Designing a minibinder for a putative phage metallopeptidase

The target is a putative phage metallopeptidase domain-containing protein from Desulfurococcaceae.

Target sequence: MRYERAPDVCRAAEVLVDALGLDYIDVSRVYCVRSWGSRGRAYARIYGTPGAWAAALGYNPGYVIEVVSEKFDPLPLEEKVKVVIHELLHIPRTFSGGLRAHGPLVNGRRVAALYRRVRGDARVMGILREALDGGPQE

Starting binder sequence: MKNDSDSSFKFDPKLEKQIEKILRKTIDDGKESIELLKKLKKKNPKVSIEDFHLTVFAVLIKLIEEDKEQSEDYKKLQRKLGFYANFDDDDQ

The predicted pose of the binder on its target:
Amino acid sequence: MRYERAPDVCRAAEVLVDALGLDYIDVSRVYCVRSWGSRGRAYARIYGTPGAWAAALGYNPGYVIEVVSEKFDPLPLEEKVKVVIHELLHIPRTFSGGLRAHGPLVNGRRVAALYRRVRGDARVMGILREALDGGPQE
Amino acid sequence: MKNDSDSSFKFDPKLEKQIEKILRKTIDDGKESIELLKKLKKKNPKVSIEDFHLTVFAVLIKLIEEDKEQSEDYKKLQRKLGFYANFDDDDQ
Repeated sequence: MRYERAPDVCRAAEVLVDALGLDYIDVSRVYCVRSWGSRGRAYARIYGTPGAWAAALGYNPGYVIEVVSEKFDPLPLEEKVKVVIHELLHIPRTFSGGLRAHGPLVNGRRVAALYRRVRGDARVMGILREALDGGPQE
Repeated sequence: MKNDSDSSFKFDPKLEKQIEKILRKTIDDGKESIELLKKLKKKNPKVSIEDFHLTVFAVLIKLIEEDKEQSEDYKKLQRKLGFYANFDDDDQ
């Protein structure tokens, strides 16, 4: 497996946090990576960074969003945005380094509803397209 | 994009090997893992704390996925290090 930073995903996360009013998420402590060669079925994963680890290395708790390049990168824009929204919904209001489980607050129905709010804002969708789909064609 | 290691995170095979060696050596002792990783970070001051953290994350997930015999032991180490992962198959 290979990993790189995914600044496109972090830009999208920042934009979505603002557009959806997820004010408990500190985007400066959300990190994003892209992976190749994953054997899992998921398009993306989210990890909490631990309190003991953070304390040992002198930083605060945060989160890592991983997108699986082979599965995430071919998605159309709408689906990429929904994937990032889904991962953000796992972040609890405490921002503690823990994760919300699937349930009333983390599910496909809620992701779709939040995406509909974002889709209605052409300025936000334009920023997301530029971040996630690489900008204008030449 | 950004400078150094932002959008095209450099392969540093030496750092990855050093981290893997630590994680293998301390698979049953998460406190010792943290202490050795902390010392390794101090020996690599040019690597930002964020890049070091992401490198440890990458190596640990690699070990979980690739070492089938010890995958559960590395998951236990992950919990002791406090990395919480949501390994979704798909959200229904």

All structures and binding outcomes described here are computed, not measured.

1. What happens when the starting binder takes A58→I in helix 3 and Y84→K in a loop? The old residues' contacts are unknown, since that design cannot be placed reliably on the target. Prediction: The mutant is expected to be a far stronger binder and becomes the incumbent, the design that subsequent mutants are made from and compared with. I58 rests against target Y3, and K84 forms a backbone-to-backbone hydrogen bond with target G48. Isoleucine may give the tyrosine ring more nonpolar surface to lean on, but neither substitution is tested alone.

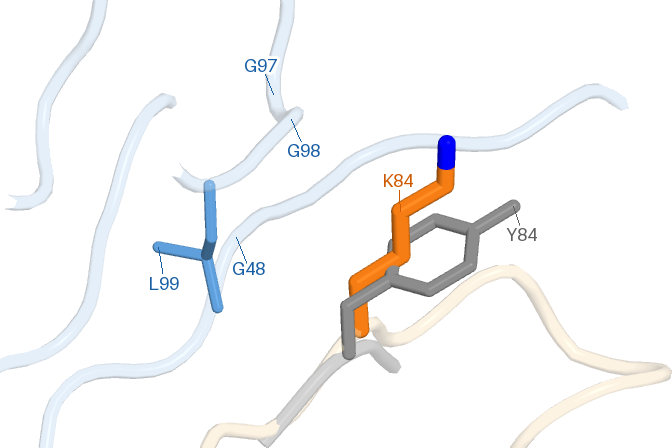
Binder Y84→K, with the old side chain in gray, the new one in orange, and target G48, G97, G98 and L99 in blue. These views use one predicted model apiece and draw its polar contacts as dashes; the text goes by what most predictions agree on, which may be fewer bonds.

2. How does the binder fare with H53→M in helix 3, plus K84→Y and A85→Q in the loop? H53 touches target T49 and Y59, K84 bonds to target G48, and A85 lies against target Y47. Prediction: The set is predicted to improve binding and is carried forward. M53 adds target Y31 to the histidine's contacts, Y84 keeps the backbone bond, and Q85 only grazes target I46, Y47 and L99. Binder F83 also reaches target W53. Flexible, nonpolar methionine plausibly suits the tyrosine-lined patch, though its share of the gain is unknown.

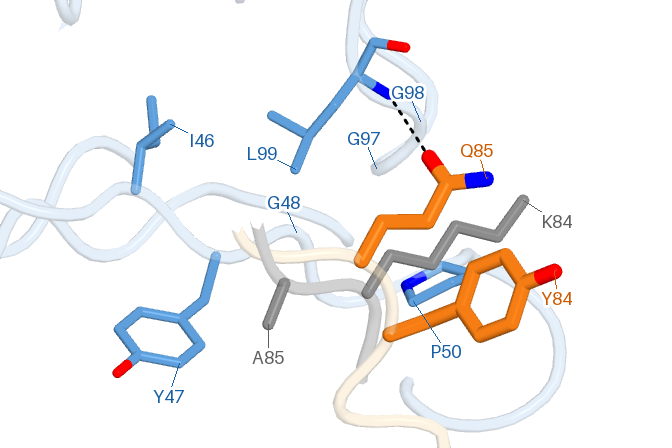
Binder K84→Y and A85→Q near target I46, Y47, G48 and L99.

3. What follows from I61→W, K80→M and Q85→S? I61 in helix 3 contacts target Y3 and Y47, K80 in helix 4 has no lasting target partner, and Q85 brushes target I46, Y47 and L99. Prediction: This is a predicted loss, and the incumbent stays. W61 keeps only target Y47, while M80 remains unengaged. S85 touches target Y47 and hydrogen-bonds to the backbone of target I46. Tryptophan may be too bulky to meet both tyrosines, although the other substitutions could contribute.

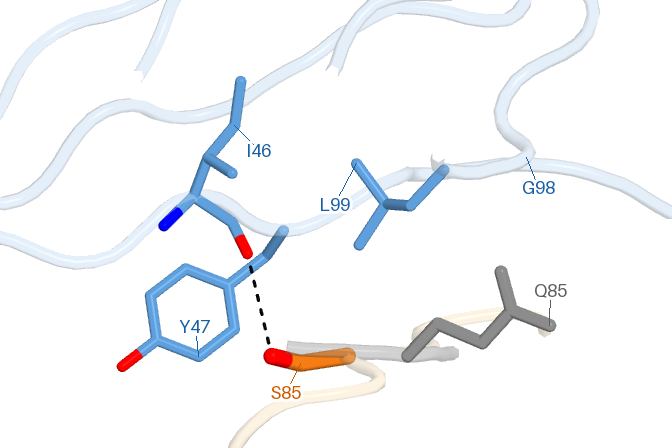
Binder Q85→S beside target I46, Y47, G98 and L99.

4. What does L81→R do in helix 4? The leucine leans on target W53 and hydrogen-bonds to it through its own backbone. Prediction: The substitution is predicted to impair binding severely and is dropped. The mutant has no dependable position on the target, so its contacts cannot be read. A charged arginine is probably a poor replacement for a nonpolar side chain beside the tryptophan ring.

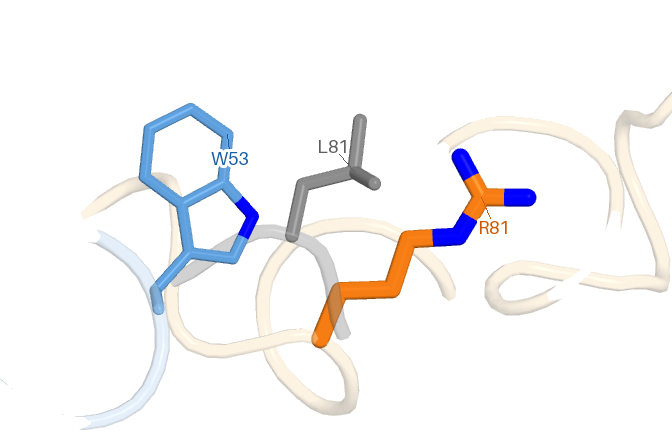
Binder L81→R beside target W53, with the mutant overlaid on the incumbent's pose.

5. How does the charge reversal E50→R play out? This helix 3 glutamate sits against target Y31. Prediction: The mutant is expected to be a weaker binder and is set aside. R50 still touches target Y31, while binder L81 loses its backbone bond to target W53. The local contacts do not explain the result, though repulsion from nearby target R5 is one possibility.

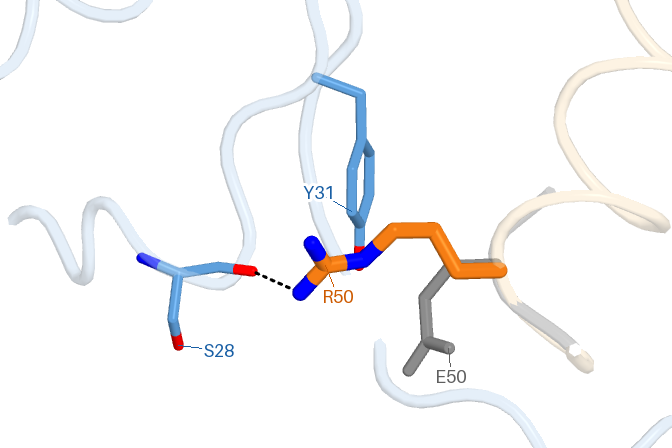
Binder E50→R with target S28 and Y31.

6. What if F9→Y, L81→R and F83→D come together? Loop residue F9 touches target P7 and pairs its backbone with that of target R5. L81 contacts target W53, and loop residue F83 meets target T49 and W53. Prediction: A large predicted loss leaves the incumbent in place, and no reliable complex emerges. L81→R does this much by itself, so the effects of the other two substitutions remain unknown.

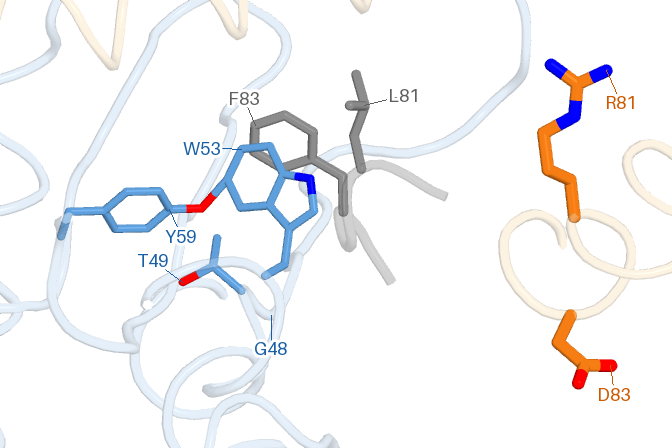
Binder F83→D and L81→R, overlaid on the incumbent's pose, near target G48, T49, W53 and Y59.

7. How about F11→E with L81→N? Loop residue F11 lies across target Y3, E4, R5 and V33, and L81 adjoins target W53. Prediction: The pair is predicted to diminish binding sharply and is not kept. The binder's placement becomes uncertain. Both substitutions put polar groups where nonpolar ones cover the target, so either or both could be responsible.

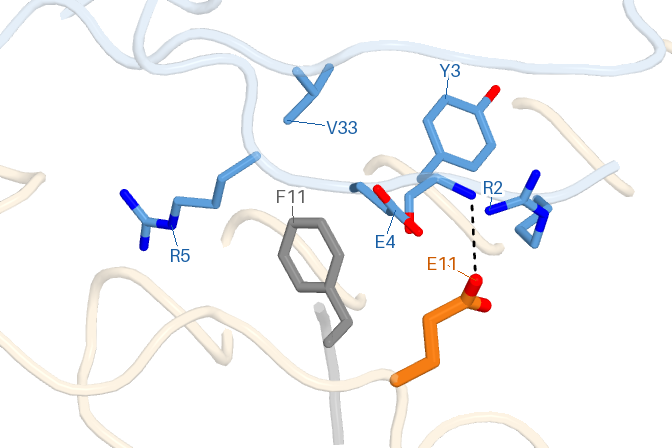
Binder F11→E among target Y3, E4, R5 and V33.

8. What comes of I49→L in helix 3, where the isoleucine touches target Y59? Prediction: Binding is predicted to stay about the same, and the incumbent keeps I49. Leucine holds the same contact, suggesting that either shape fits. Elsewhere, binder E50 gains a salt bridge with target R5, binder D88 hydrogen-bonds to target H102, and binder L81 loses its backbone bond to target W53.

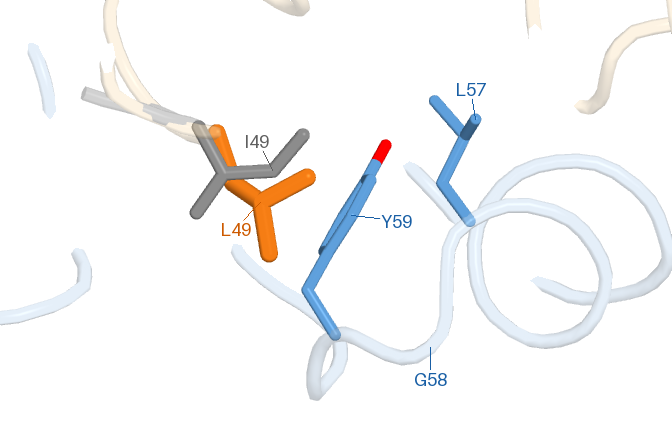
Binder I49→L next to target L57, G58 and Y59.

9. What is the effect of I34→F in helix 2, where the isoleucine just skims target A56? Prediction: The substitution is predicted to boost binding, and this mutant becomes the incumbent. F34 settles against target W53 and A56. Binder I49 now meets target W53 too, and binder E65 hydrogen-bonds to target S38. The larger ring probably fills space that isoleucine leaves open. Binder L81 loses its backbone bond here as well, so that bond appears dispensable.

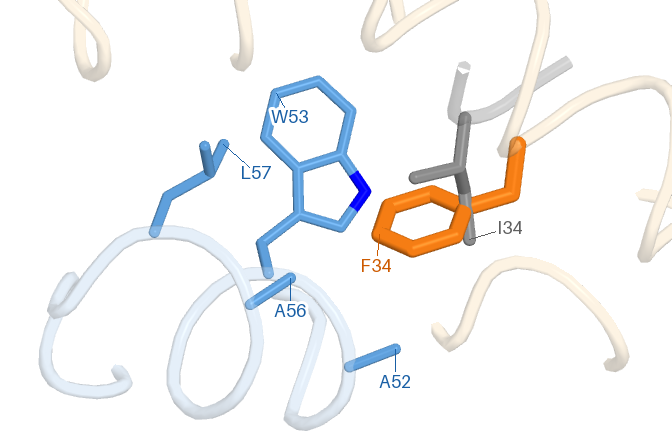
Binder I34→F with target A52, W53, A56 and L57.

10. How does V56→L fare in helix 3, where the valine abuts target W53? Prediction: The mutant is expected to be a much weaker binder, so valine stays. L56 still touches target W53, as binder L37 now does, while binder K10 leaves target E4 and binder D89 approaches the like-charged target E87. These contacts do not clearly explain so large an effect. The longer side chain may crowd the residues around the tryptophan.

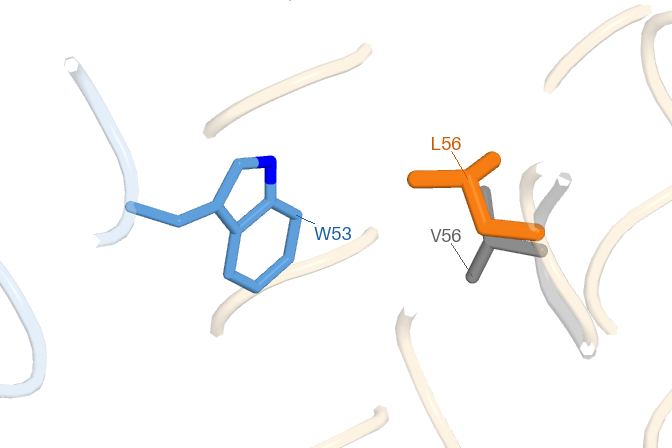
Binder V56→L beside target W53.

11. What do K2→G, F34→L and F83→L do together? K2, near the binder's N terminus, has no stable target contact. F34 meets target W53 and A56, and F83 now lies against target P50. Prediction: They are predicted to impair binding greatly and are discarded. G2 stays unengaged, L34 keeps the same partners, and L83 touches target T49 instead. Binder I49 loses target W53, and binder E65 loses target S38 and R39. Leucines may fill these sites less fully than aromatic rings, but no substitution is isolated.

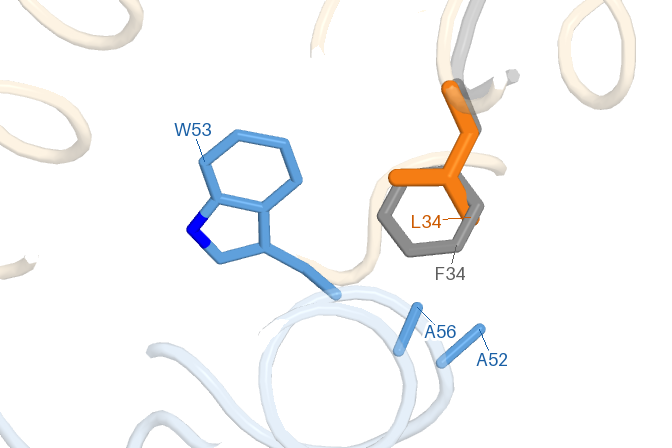
Binder F34→L near target A52, W53 and A56.

12. What happens with I61→F alone, at the position that touches target Y3 and Y47? Prediction: This is a predicted loss, and isoleucine remains. F61 reaches both tyrosines, but binder E65, a helical turn away, loses its hydrogen bonds to target S38 and R39. Together with the earlier tryptophan mutant, this suggests that an aromatic ring is too bulky here.

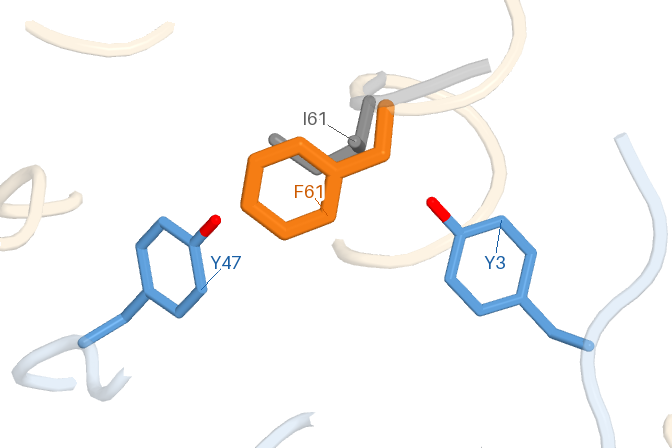
Binder I61→F with target Y3 and Y47.

13. How does the binder respond to M53→L, L54→F and D90→E? In helix 3, M53 contacts target Y31, T49, W53 and Y59, and L54 contacts target Y31 and V64. D90, in the tail, grazes target L99. Prediction: The combination is predicted to diminish binding steeply and is not adopted. L53 loses target Y31 and T49, F54 trades target V64 for V33, and E90 meets target H102. The binder shifts, and its F9 and K10 lose contacts with target E4, R5 and P7. Reshaping the helix face may cause this movement, though the individual effects cannot be separated.

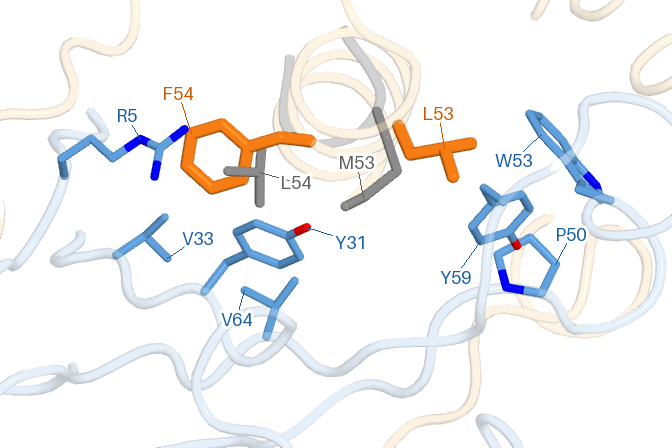
Binder M53→L and L54→F among target Y31, V33, W53, Y59 and V64.

14. What results from Q78→F, Y84→K and Q85→A? Q78 in helix 4 scarcely reaches target Y47, Y84 makes the backbone bond with target G48, and Q85 now rests on target Y47. Prediction: A predicted gain makes this mutant the incumbent. F78 and A85 both sit against target Y47, and K84 keeps the backbone bond while adding target G97. Binder F34 also reaches target L57. Contact between the new phenylalanine and the tyrosine is a plausible contributor, but the credit belongs to the set.

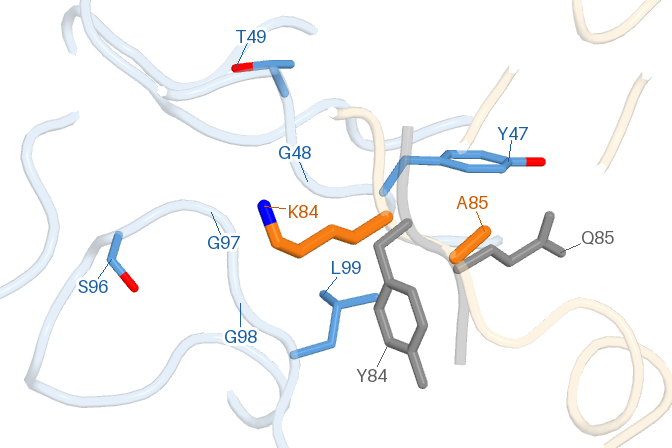
Binder Y84→K and Q85→A near target Y47, G48, G97 and L99.

15. Where do D4→G, K10→S and F78→Q lead? Loop residue D4 has no consistent target partner, K10 touches target E4 and bonds through its backbone to target R5, and F78 lies on target Y47. Prediction: The mutant is expected to be a weaker binder, so the incumbent stands. Neither G4 nor Q78 holds a target contact, and S10 only brushes target E4. Reduced contact at binder position 10, 78 or both is the likely cause.

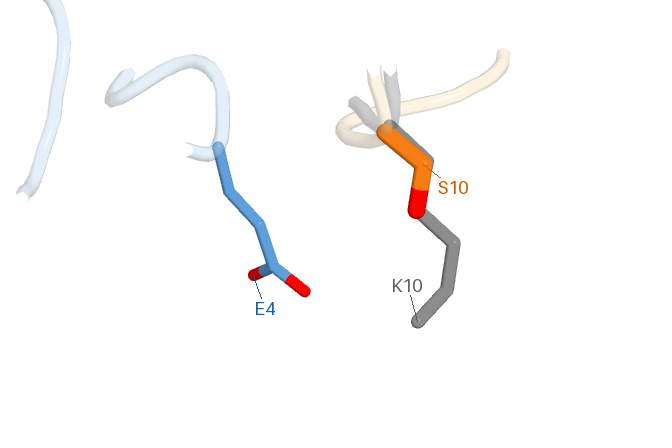
Binder K10→S beside target E4.

16. What does D90→W change? In the incumbent, this aspartate lies against target R45 and forms a salt bridge with it. Prediction: Binding is expected to be essentially unchanged, and D90 is retained. W90 rests on target R45 and Y47, so the broad ring may roughly compensate for the lost charge pair.

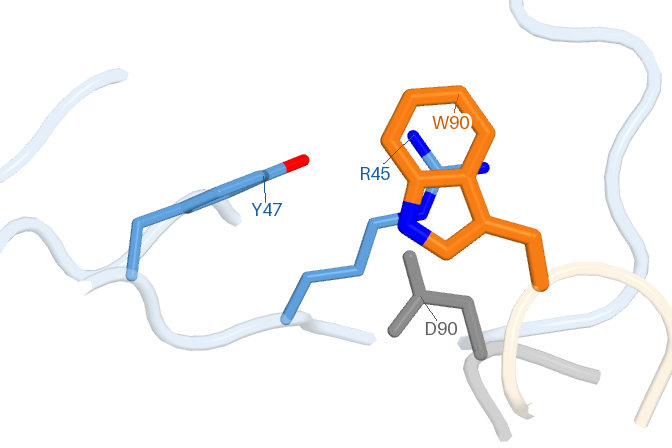
Binder D90→W with target R45 and Y47.

17. How do F52→Y and A85→V fare? F52 in helix 3 touches target W53, and A85 touches target Y47. Prediction: The pair is predicted to impair binding and is left out. Both new residues keep those partners, but binder F9 and K10 lose their backbone bonds to target R5, and binder F34 loses target L57. Extra bulk might nudge the binder out of place, though the local contacts do not reveal which substitution matters.

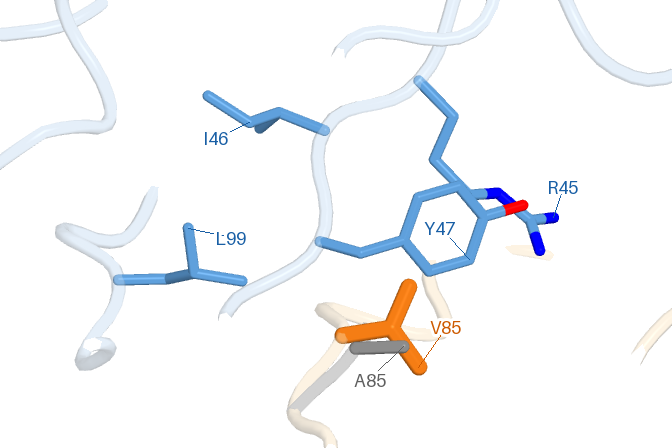
Binder A85→V near target R45, I46, Y47 and L99.

The best design overall is mutant 14, which is expected to be a far stronger binder than the start and has a confidently predicted interface. It carries I34→F, H53→M, A58→I, Q78→F and Y84→K.

Final binder sequence: MKNDSDSSFKFDPKLEKQIEKILRKTIDDGKESFELLKKLKKKNPKVSIEDFMLTVFIVLIKLIEEDKEQSEDYKKLFRKLGFKANFDDDDQ

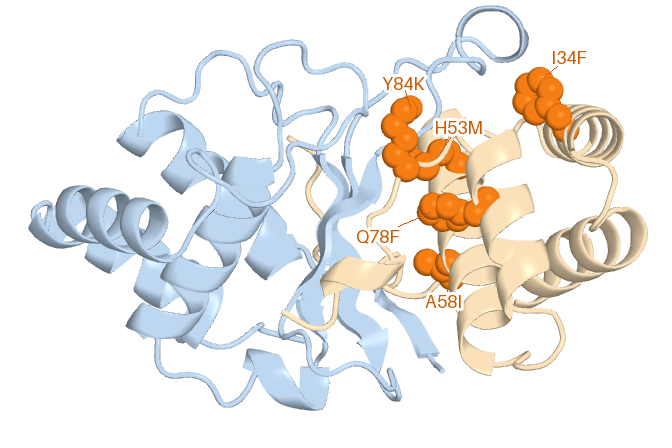
The whole final complex, with the target in pale blue, the binder in pale orange, and side chains that differ from the start as orange spheres.

What does this target want from a binder? The predictions favor closely fitted nonpolar side chains around its aromatic residues. Target W53 is surrounded by binder F34, I49, F52, M53 and V56, with the clearest support for phenylalanine at 34 and compact valine at 56. Binder M53 and L54 cover target Y31, binder I58 and I61 meet target Y3, and binder F57, I61, F78 and A85 meet target Y47.

The favored design also holds on through its loops. Binder F9, K10 and F11 lie along the target's N-terminal strand, F83 covers target T49 and P50, and position 84 makes a backbone bond to target G48 with either lysine or tyrosine. Acidic binder residues pair with target arginines: D51 with R5, and E65 and D90 with R45. Leucine at binder position 49 and tryptophan at 90 appear tolerated.

In the binder, the predictions argue most strongly against replacing L81 with arginine or V56 with leucine, and also against aromatic bulk at 61 and arginine at 50. With less certainty, because the substitutions come in groups, they disfavor removing the rings at 11, 78 and 83 or reshaping M53 and L54.